The target is a DUF7673 domain-containing protein from an unclassified Phenylobacterium.

Target sequence: MDEETKIALARLVALASEDTSGSRVAANFLLAWWNAAELGGFDPTEMWLLDELAVRDLLQVASFIGRNNVYPDALIGREAILGLIARWRGRVTAD

Starting binder sequence: HFDFEEAKKVILEYVKNHDPEERREFQFEAPREFYRLSLSGELSAEEFADLVFYMPEVMEYYNNQ

Backbone model:
Amino acid sequence: MDEETKIALARLVALASEDTSGSRVAANFLLAWWNAAELGGFDPTEMWLLDELAVRDLLQVASFIGRNNVYPDALIGREAILGLIARWRGRVTAD
Amino acid sequence: HFDFEEAKKVILEYVKNHDPEERREFQFEAPREFYRLSLSGELSAEEFADLVFYMPEVMEYYNNQ
Repeated sequence: MDEETKIALARLVALASEDTSGSRVAANFLLAWWNAAELGGFDPTEMWLLDELAVRDLLQVASFIGRNNVYPDALIGREAILGLIARWRGRVTAD
Repeated sequence: HFDFEEAKKVILEYVKNHDPEERREFQFEAPREFYRLSLSGELSAEEFADLVFYMPEVMEYYNNQ
């Protein structure tokens, strides 16, 4: 993973840990990447709630996803994904 | 003052001394704190990203024993 994408993904993770509407959008994107069937897909019109830097970061990561068959838990770790689910989806997890 | 090496020590010490559920809350809070430090100039953007990716490596190590 190139340095630009690495920084973009790290910024999205940091945004998703806040409590704003942009944080919800960043979390929705990350969780859809991990398991849209269980956690919901990503609505691209939600990018209207992001500032310009966050849109650029999201698009940088989306470009990486299109080029690489890798899930986010292999990059930012399983605990980060579980934390996002707990914050933004409640306790709806498989055993 | 506070730098990349100190941040790595903070991550390591926290993960060593806390159980998996406590680590999850730290992993949720720490990236925004490290990002704030990058905005203040205490960390570079590269160092901030390195810390975000370092956390899961440390957690995987201690989760596996």

Every structure here is predicted, and every outcome reflects a computed assessment of the interface, not a measurement.

## Variant 1: positions 36 and 53

The binder substitutions Arg36→Asn + Phe53→Arg rank far lower than the starting design, which remains the incumbent. Arg36 only grazes target Glu18, whereas Phe53 rests against target Met1, Lys6, Leu9, Leu75 and Ile76. The variant has no reliable pose, but placing a charge in that largely hydrophobic patch is the likelier problem.

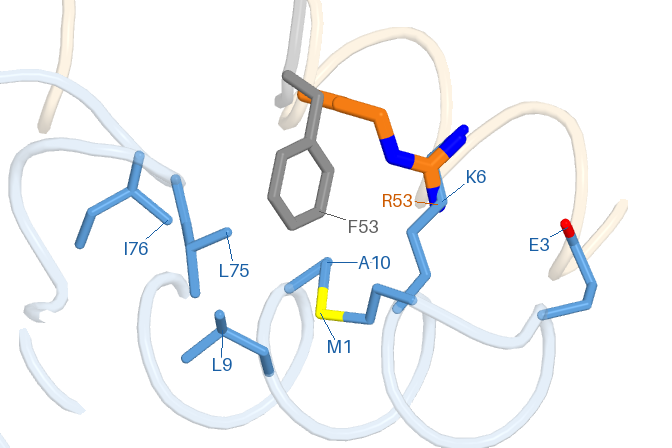
Phe53→Arg overlaid on the incumbent's pose, with the old side chain gray, the new one orange and target residues, including Leu9, Leu75 and Ile76, blue. Dashes in these pictures mark polar contacts in a single prediction; only those that persist from model to model count as bonds in the text.

## Variant 2: positions 27 and 28

Gln27→Phe + Phe28→Lys ranks lower. Phe27 still touches target Glu79 and Ala80 but cannot make glutamine's hydrogen bond to the Ile76 backbone. Of Phe28's contacts with target Ser17, Gly83, Leu84 and Arg87, lysine keeps only Gly83, which binder Arg24 no longer touches. Either substitution could explain the drop.

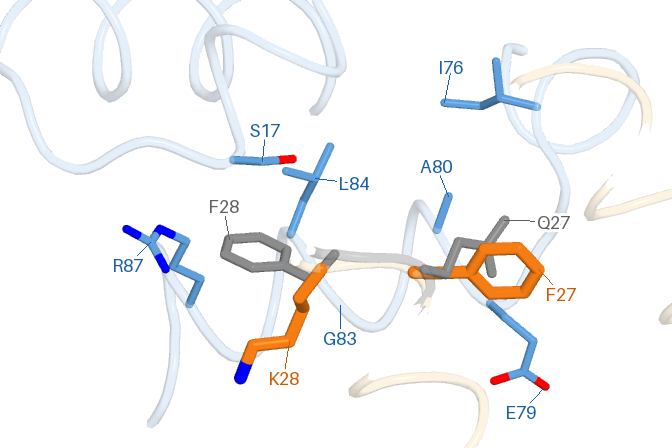
Gln27→Phe + Phe28→Lys among target Ser17, Ile76, Glu79, Gly83 and Arg87.

## Variant 3: positions 32 and 53

With Arg32→Met + Phe53→Gln, the design ranks far lower. Arg32 hydrogen-bonds to the backbone of target Ser17 and touches Glu18; the new contacts are too uncertain to describe. Losing the ring at 53 to a polar group is again a plausible cause, though methionine may contribute.

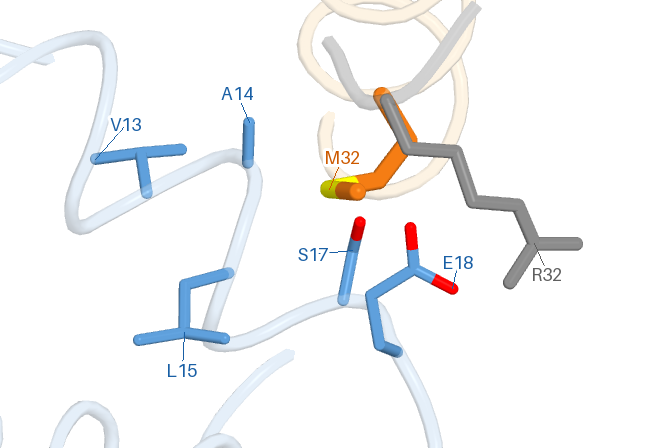
Arg32→Met on the incumbent's pose, beside target Ala14, Ser17 and Glu18.

## Variant 4: positions 24 and 48

Arg24→Gln + Phe48→Leu ranks far below the incumbent and cannot be placed with confidence. Glutamine removes the charge behind Arg24's salt bridge to target Glu79. Leucine offers less surface than Phe48 for covering target Ala10, Arg11 and Ala14, where the small alanines probably suit a broad, flat ring.

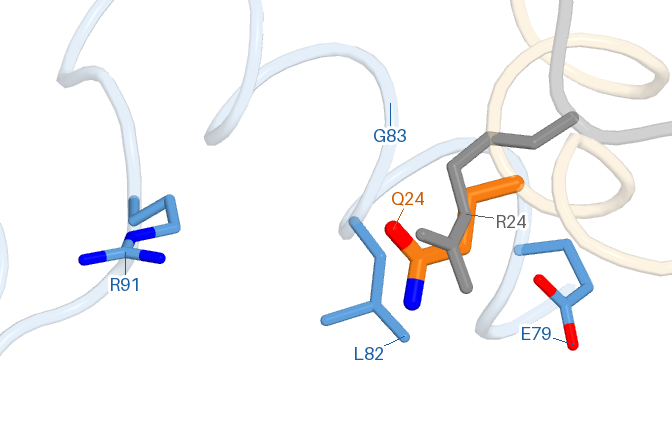
Arg24→Gln near target Glu79, Leu82 and Gly83.

## Variant 5: positions 28 and 31

A far lower ranking follows Phe28→Met + Pro31→Ala. The pair replaces the ring beside target Gly83, Leu84 and Arg87 with a flexible chain, and removes the proline lying against target Val13 and Ala14. Both positions stay nonpolar, so shape may matter, but there is no dependable pose to confirm this.

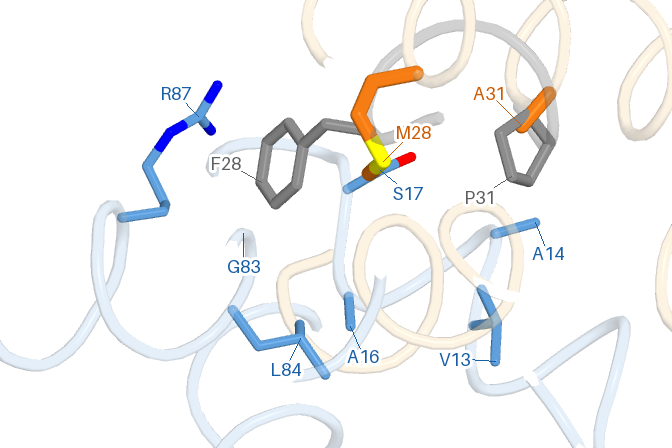
Phe28→Met + Pro31→Ala on the incumbent's pose, with target Val13, Ala14, Leu84 and Arg87.

## Variant 6: positions 28 and 32

Phe28→Trp + Arg32→Lys ranks lower. Tryptophan retains phenylalanine's neighbors and also reaches target Trp88, while lysine keeps a positive charge near target Arg87. Both positions lose their hydrogen bonds to target Ser17, which may outweigh the extra packing.

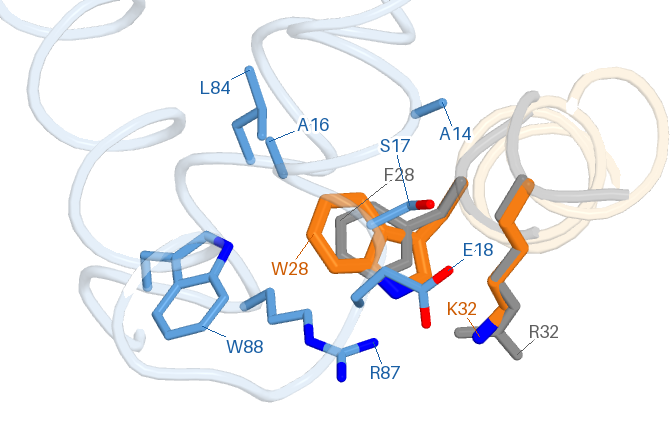
Phe28→Trp + Arg32→Lys beside target Ser17, Glu18, Arg87 and Trp88.

## Variant 7: positions 45 and 56

Ala45→Glu + Pro56→Ala ranks higher and becomes the incumbent. Glu45 preserves alanine's contact with target Ile7 and adds a salt bridge to Arg11. Ala56 stays against target Ile76 but gives up Gly77, and binder Asn63 gains a hydrogen bond to target Glu79. The new charge pair is an attractive explanation, but replacing proline may also ease strain in the binder's third helix, and the two effects are not separated.

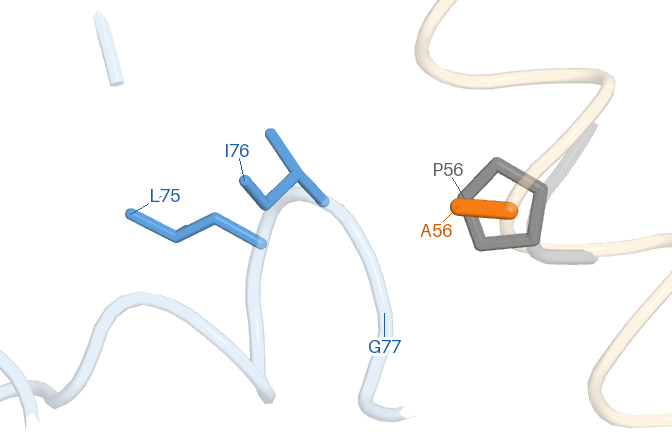
Pro56→Ala next to target Leu75, Ile76 and Gly77.

## Variant 8: positions 35, 50 and 53

Together, Tyr35→Arg + Asp50→Glu + Phe53→Asp rank far lower, with no trustworthy pose. In the incumbent, Tyr35 lies against target Arg11 and Ala14, and Asp50 pairs with target Lys6. Glu50 conserves that charge, but Arg35 would face another arginine and Asp53 would sit in the hydrophobic patch, both probably unfavorable.

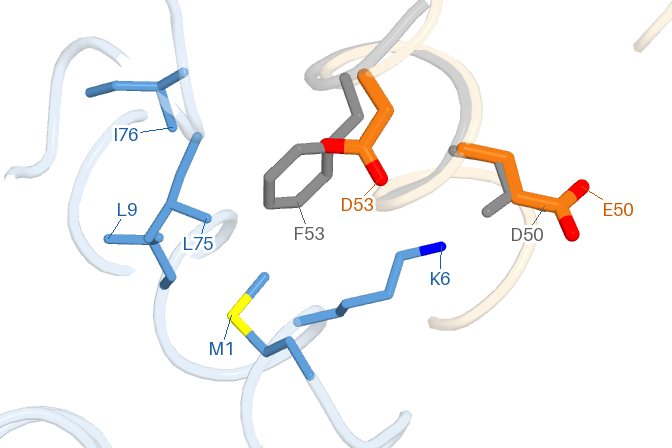
Asp50→Glu + Phe53→Asp on the incumbent's pose, near target Lys6, Leu9 and Ile76.

## Variant 9: positions 27 and 32

Gln27→Val + Arg32→Val ranks about level with the incumbent and is not carried forward. The valines keep the packing, 27 against target Glu79 and Ala80 and 32 against target Ser17 and Glu18. Hydrogen bonds to the target backbone at Ile76, Ala80 and Ser17 disappear, as does binder Arg36's salt bridge to target Glu18. These links may be dispensable, or their loss may be offset by removing a positive charge near target Arg87.

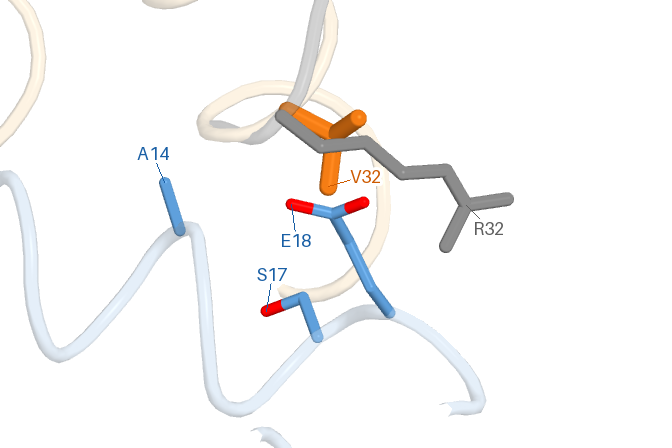
Arg32→Val alongside target Ala14, Ser17 and Glu18.

## Variant 10: positions 32 and 52

The design carrying Arg32→Asn + Val52→Lys ranks far lower, and its placement is uncertain. Because variant 9 tolerates losing Arg32, suspicion falls more on position 52. Valine there sits against target Ala10, where a long, charged lysine would probably lack both room and water.

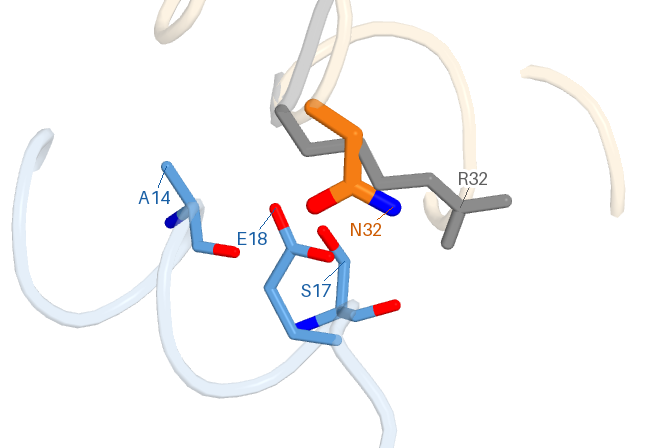
Arg32→Asn on the incumbent's pose, by target Ala14, Ser17 and Glu18.

## Variant 11: positions 35 and 36

Tyr35→Ile + Arg36→Tyr ranks far lower. Ile35 keeps target Ala14 but loses tyrosine's contact with Arg11. Tyr36 forfeits the salt bridge to target Glu18 and finds no steady partner. Farther away, binder Arg24 and Gln27 lose contacts while Glu60 gains one with target Gly77, suggesting that the disturbance spreads across the interface.

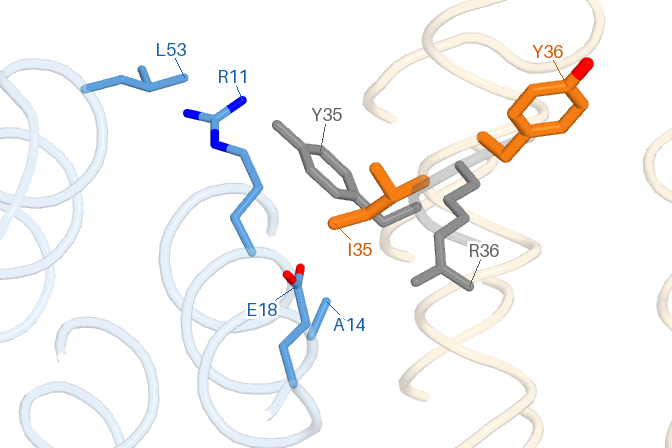
Tyr35→Ile + Arg36→Tyr with target Arg11, Ala14 and Glu18.

## Variant 12: positions 45, 48 and 60

Combining Glu45→Phe + Phe48→Tyr + Glu60→Val gives a far lower ranking and no convincing pose. The substitutions remove the groups that form Glu45's salt bridge to target Arg11 and Glu60's hydrogen bond to the backbone of target Arg78. Tyr48 also brings a hydroxyl toward target Ala10 and Ala14, where it might go unpaired. Any of the three could contribute.

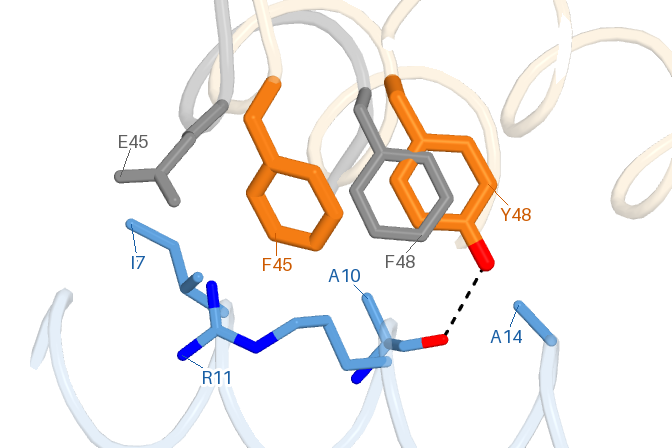
Glu45→Phe + Phe48→Tyr near target Ile7, Ala10, Arg11 and Ala14.

## Variant 13: positions 49 and 53

Ala49→Phe + Phe53→Tyr ranks far lower and adopts a different pose. Ala49 fits against target Lys6 and Ile7, whereas Phe49 touches Lys6, Ala10 and Ile76. Tyr53 leaves the patch around target Leu9 and Leu75 for Val13 and Ala14. Bulk at 49, the hydroxyl at 53, or both may prevent the original fit.

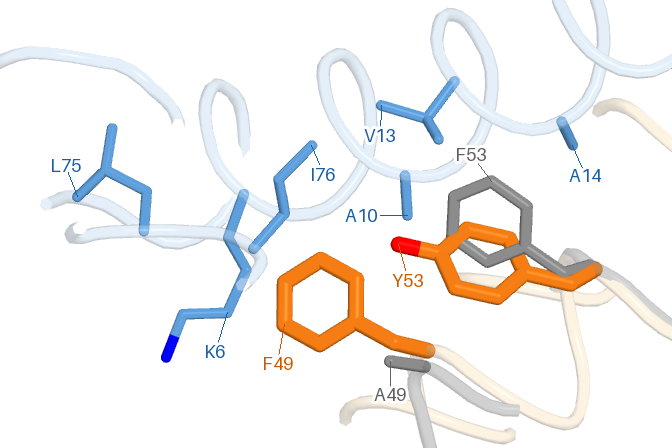
Ala49→Phe + Phe53→Tyr, with the incumbent overlaid on the new pose, among target Lys6, Ala10, Val13 and Ile76.

## Variant 14: positions 48 and 49

With Phe48→Trp + Ala49→Leu, the ranking is far lower. Both substitutions enlarge side chains that already meet the target helix between Lys6 and Ala14. Crowding is a reasonable inference, although no reliable pose emerges.

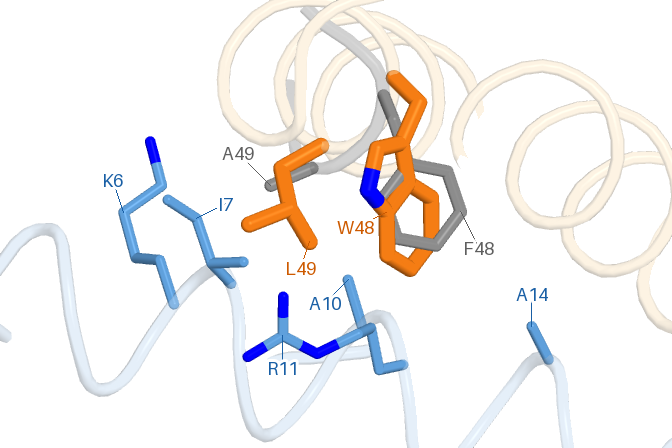
Phe48→Trp + Ala49→Leu on the incumbent's pose, against target Lys6, Ile7, Ala10 and Ala14.

## Variant 15: positions 24, 28 and 31

Arg24→Ala + Phe28→Leu + Pro31→Ser ranks higher, and all three substitutions join the incumbent. Ala24 touches target Glu79 but loses arginine's salt bridge and its contacts with Leu82 and Gly83. Leu28 keeps the packing against target Gly83, Leu84 and Arg87, and meets Ser17 through a backbone hydrogen bond. Ser31 only brushes proline's former partners, target Val13 and Ala14.

Elsewhere, binder Glu25 and Glu29 gain salt bridges to target Arg87. Binder Arg32 trades its hydrogen bond to target Ser17 for a salt bridge to Glu18, and binder Gln27 loses contact with target Glu79. The three changes may let the second helix settle where its charges pair better, but none can be credited alone.

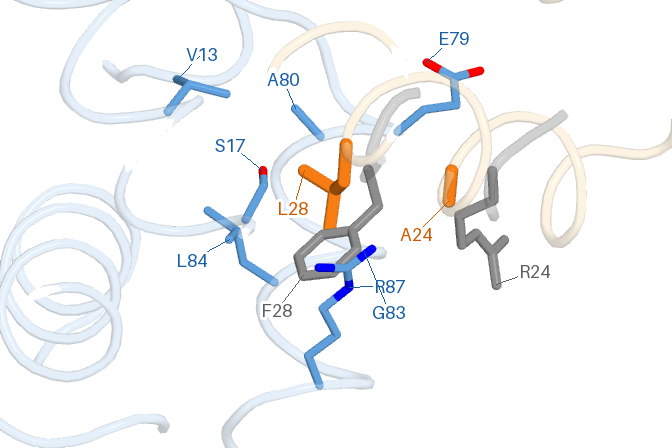
Arg24→Ala + Phe28→Leu among target Ser17, Glu79, Gly83, Leu84 and Arg87.

## Variant 16: positions 28, 49 and 53

Leu28→Asn + Ala49→Tyr + Phe53→Gln ranks far below the new incumbent, with its pose unresolved. Polar amides replace the hydrophobic side chains facing target Leu84 and the Leu9 patch, and a large ring replaces the alanine beside target Lys6 and Ile7. Lost hydrophobic packing and crowding would both fit the earlier results.

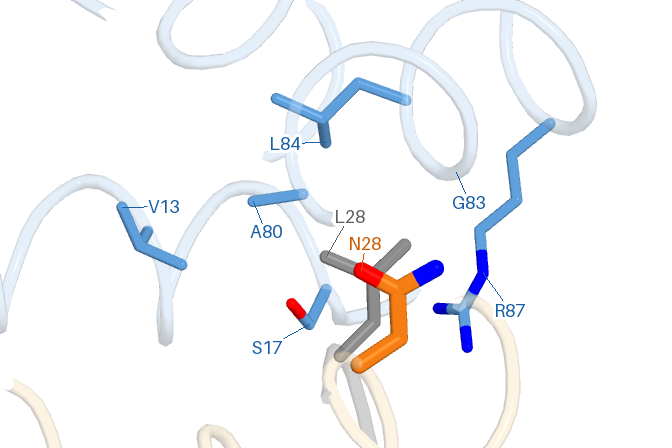
Leu28→Asn on the incumbent's pose, near target Ser17, Gly83, Leu84 and Arg87.

## The resulting design

Variant 15 is the best overall, ranking far higher than the start, with a confidently predicted interface. It carries Arg24→Ala + Phe28→Leu + Pro31→Ser + Ala45→Glu + Pro56→Ala.

Final binder sequence: HFDFEEAKKVILEYVKNHDPEERAEFQLEASREFYRLSLSGELSEEEFADLVFYMAEVMEYYNNQ

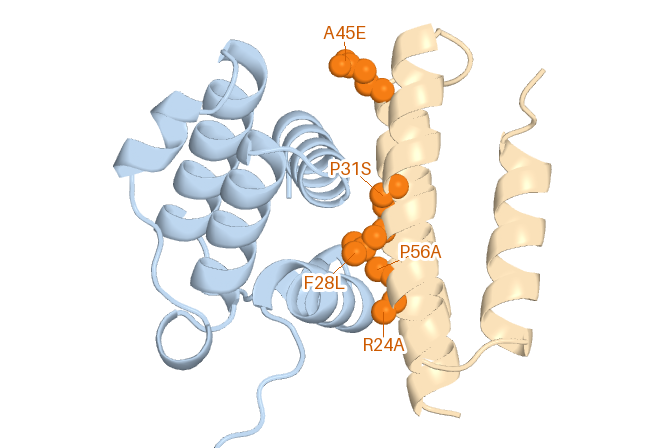
The final complex, with the target pale blue, the binder pale orange and side chains that differ from the start as orange spheres.

## What the predictions favor

Every variant changes several residues, so preferences at single positions are inferences. The predictions favor a close-fitting nonpolar center on the binder: Phe53 in the patch formed by target Leu9, Leu75 and Ile76, Phe48 and Tyr35 over target Arg11 and Ala14, and compact Ala49 and Val52 against the same target helix. Leucine or phenylalanine suits binder position 28, beside target Leu84.

Around that center they favor complementary charges: binder Glu45 with target Arg11, Asp50 with target Lys6, Glu25 and Glu29 with target Arg87, and Arg32 and Arg36 with target Glu18. Binder positions 24, 31 and 56 accept small residues in the combinations kept, and 27 and 32 tolerate valine together.

The predictions argue against charged or polar side chains at 28, 52 and 53, added bulk at 49, and replacing the rings at 35, 48 and 53. At 48 and 53, even variants with other aromatics rank far lower.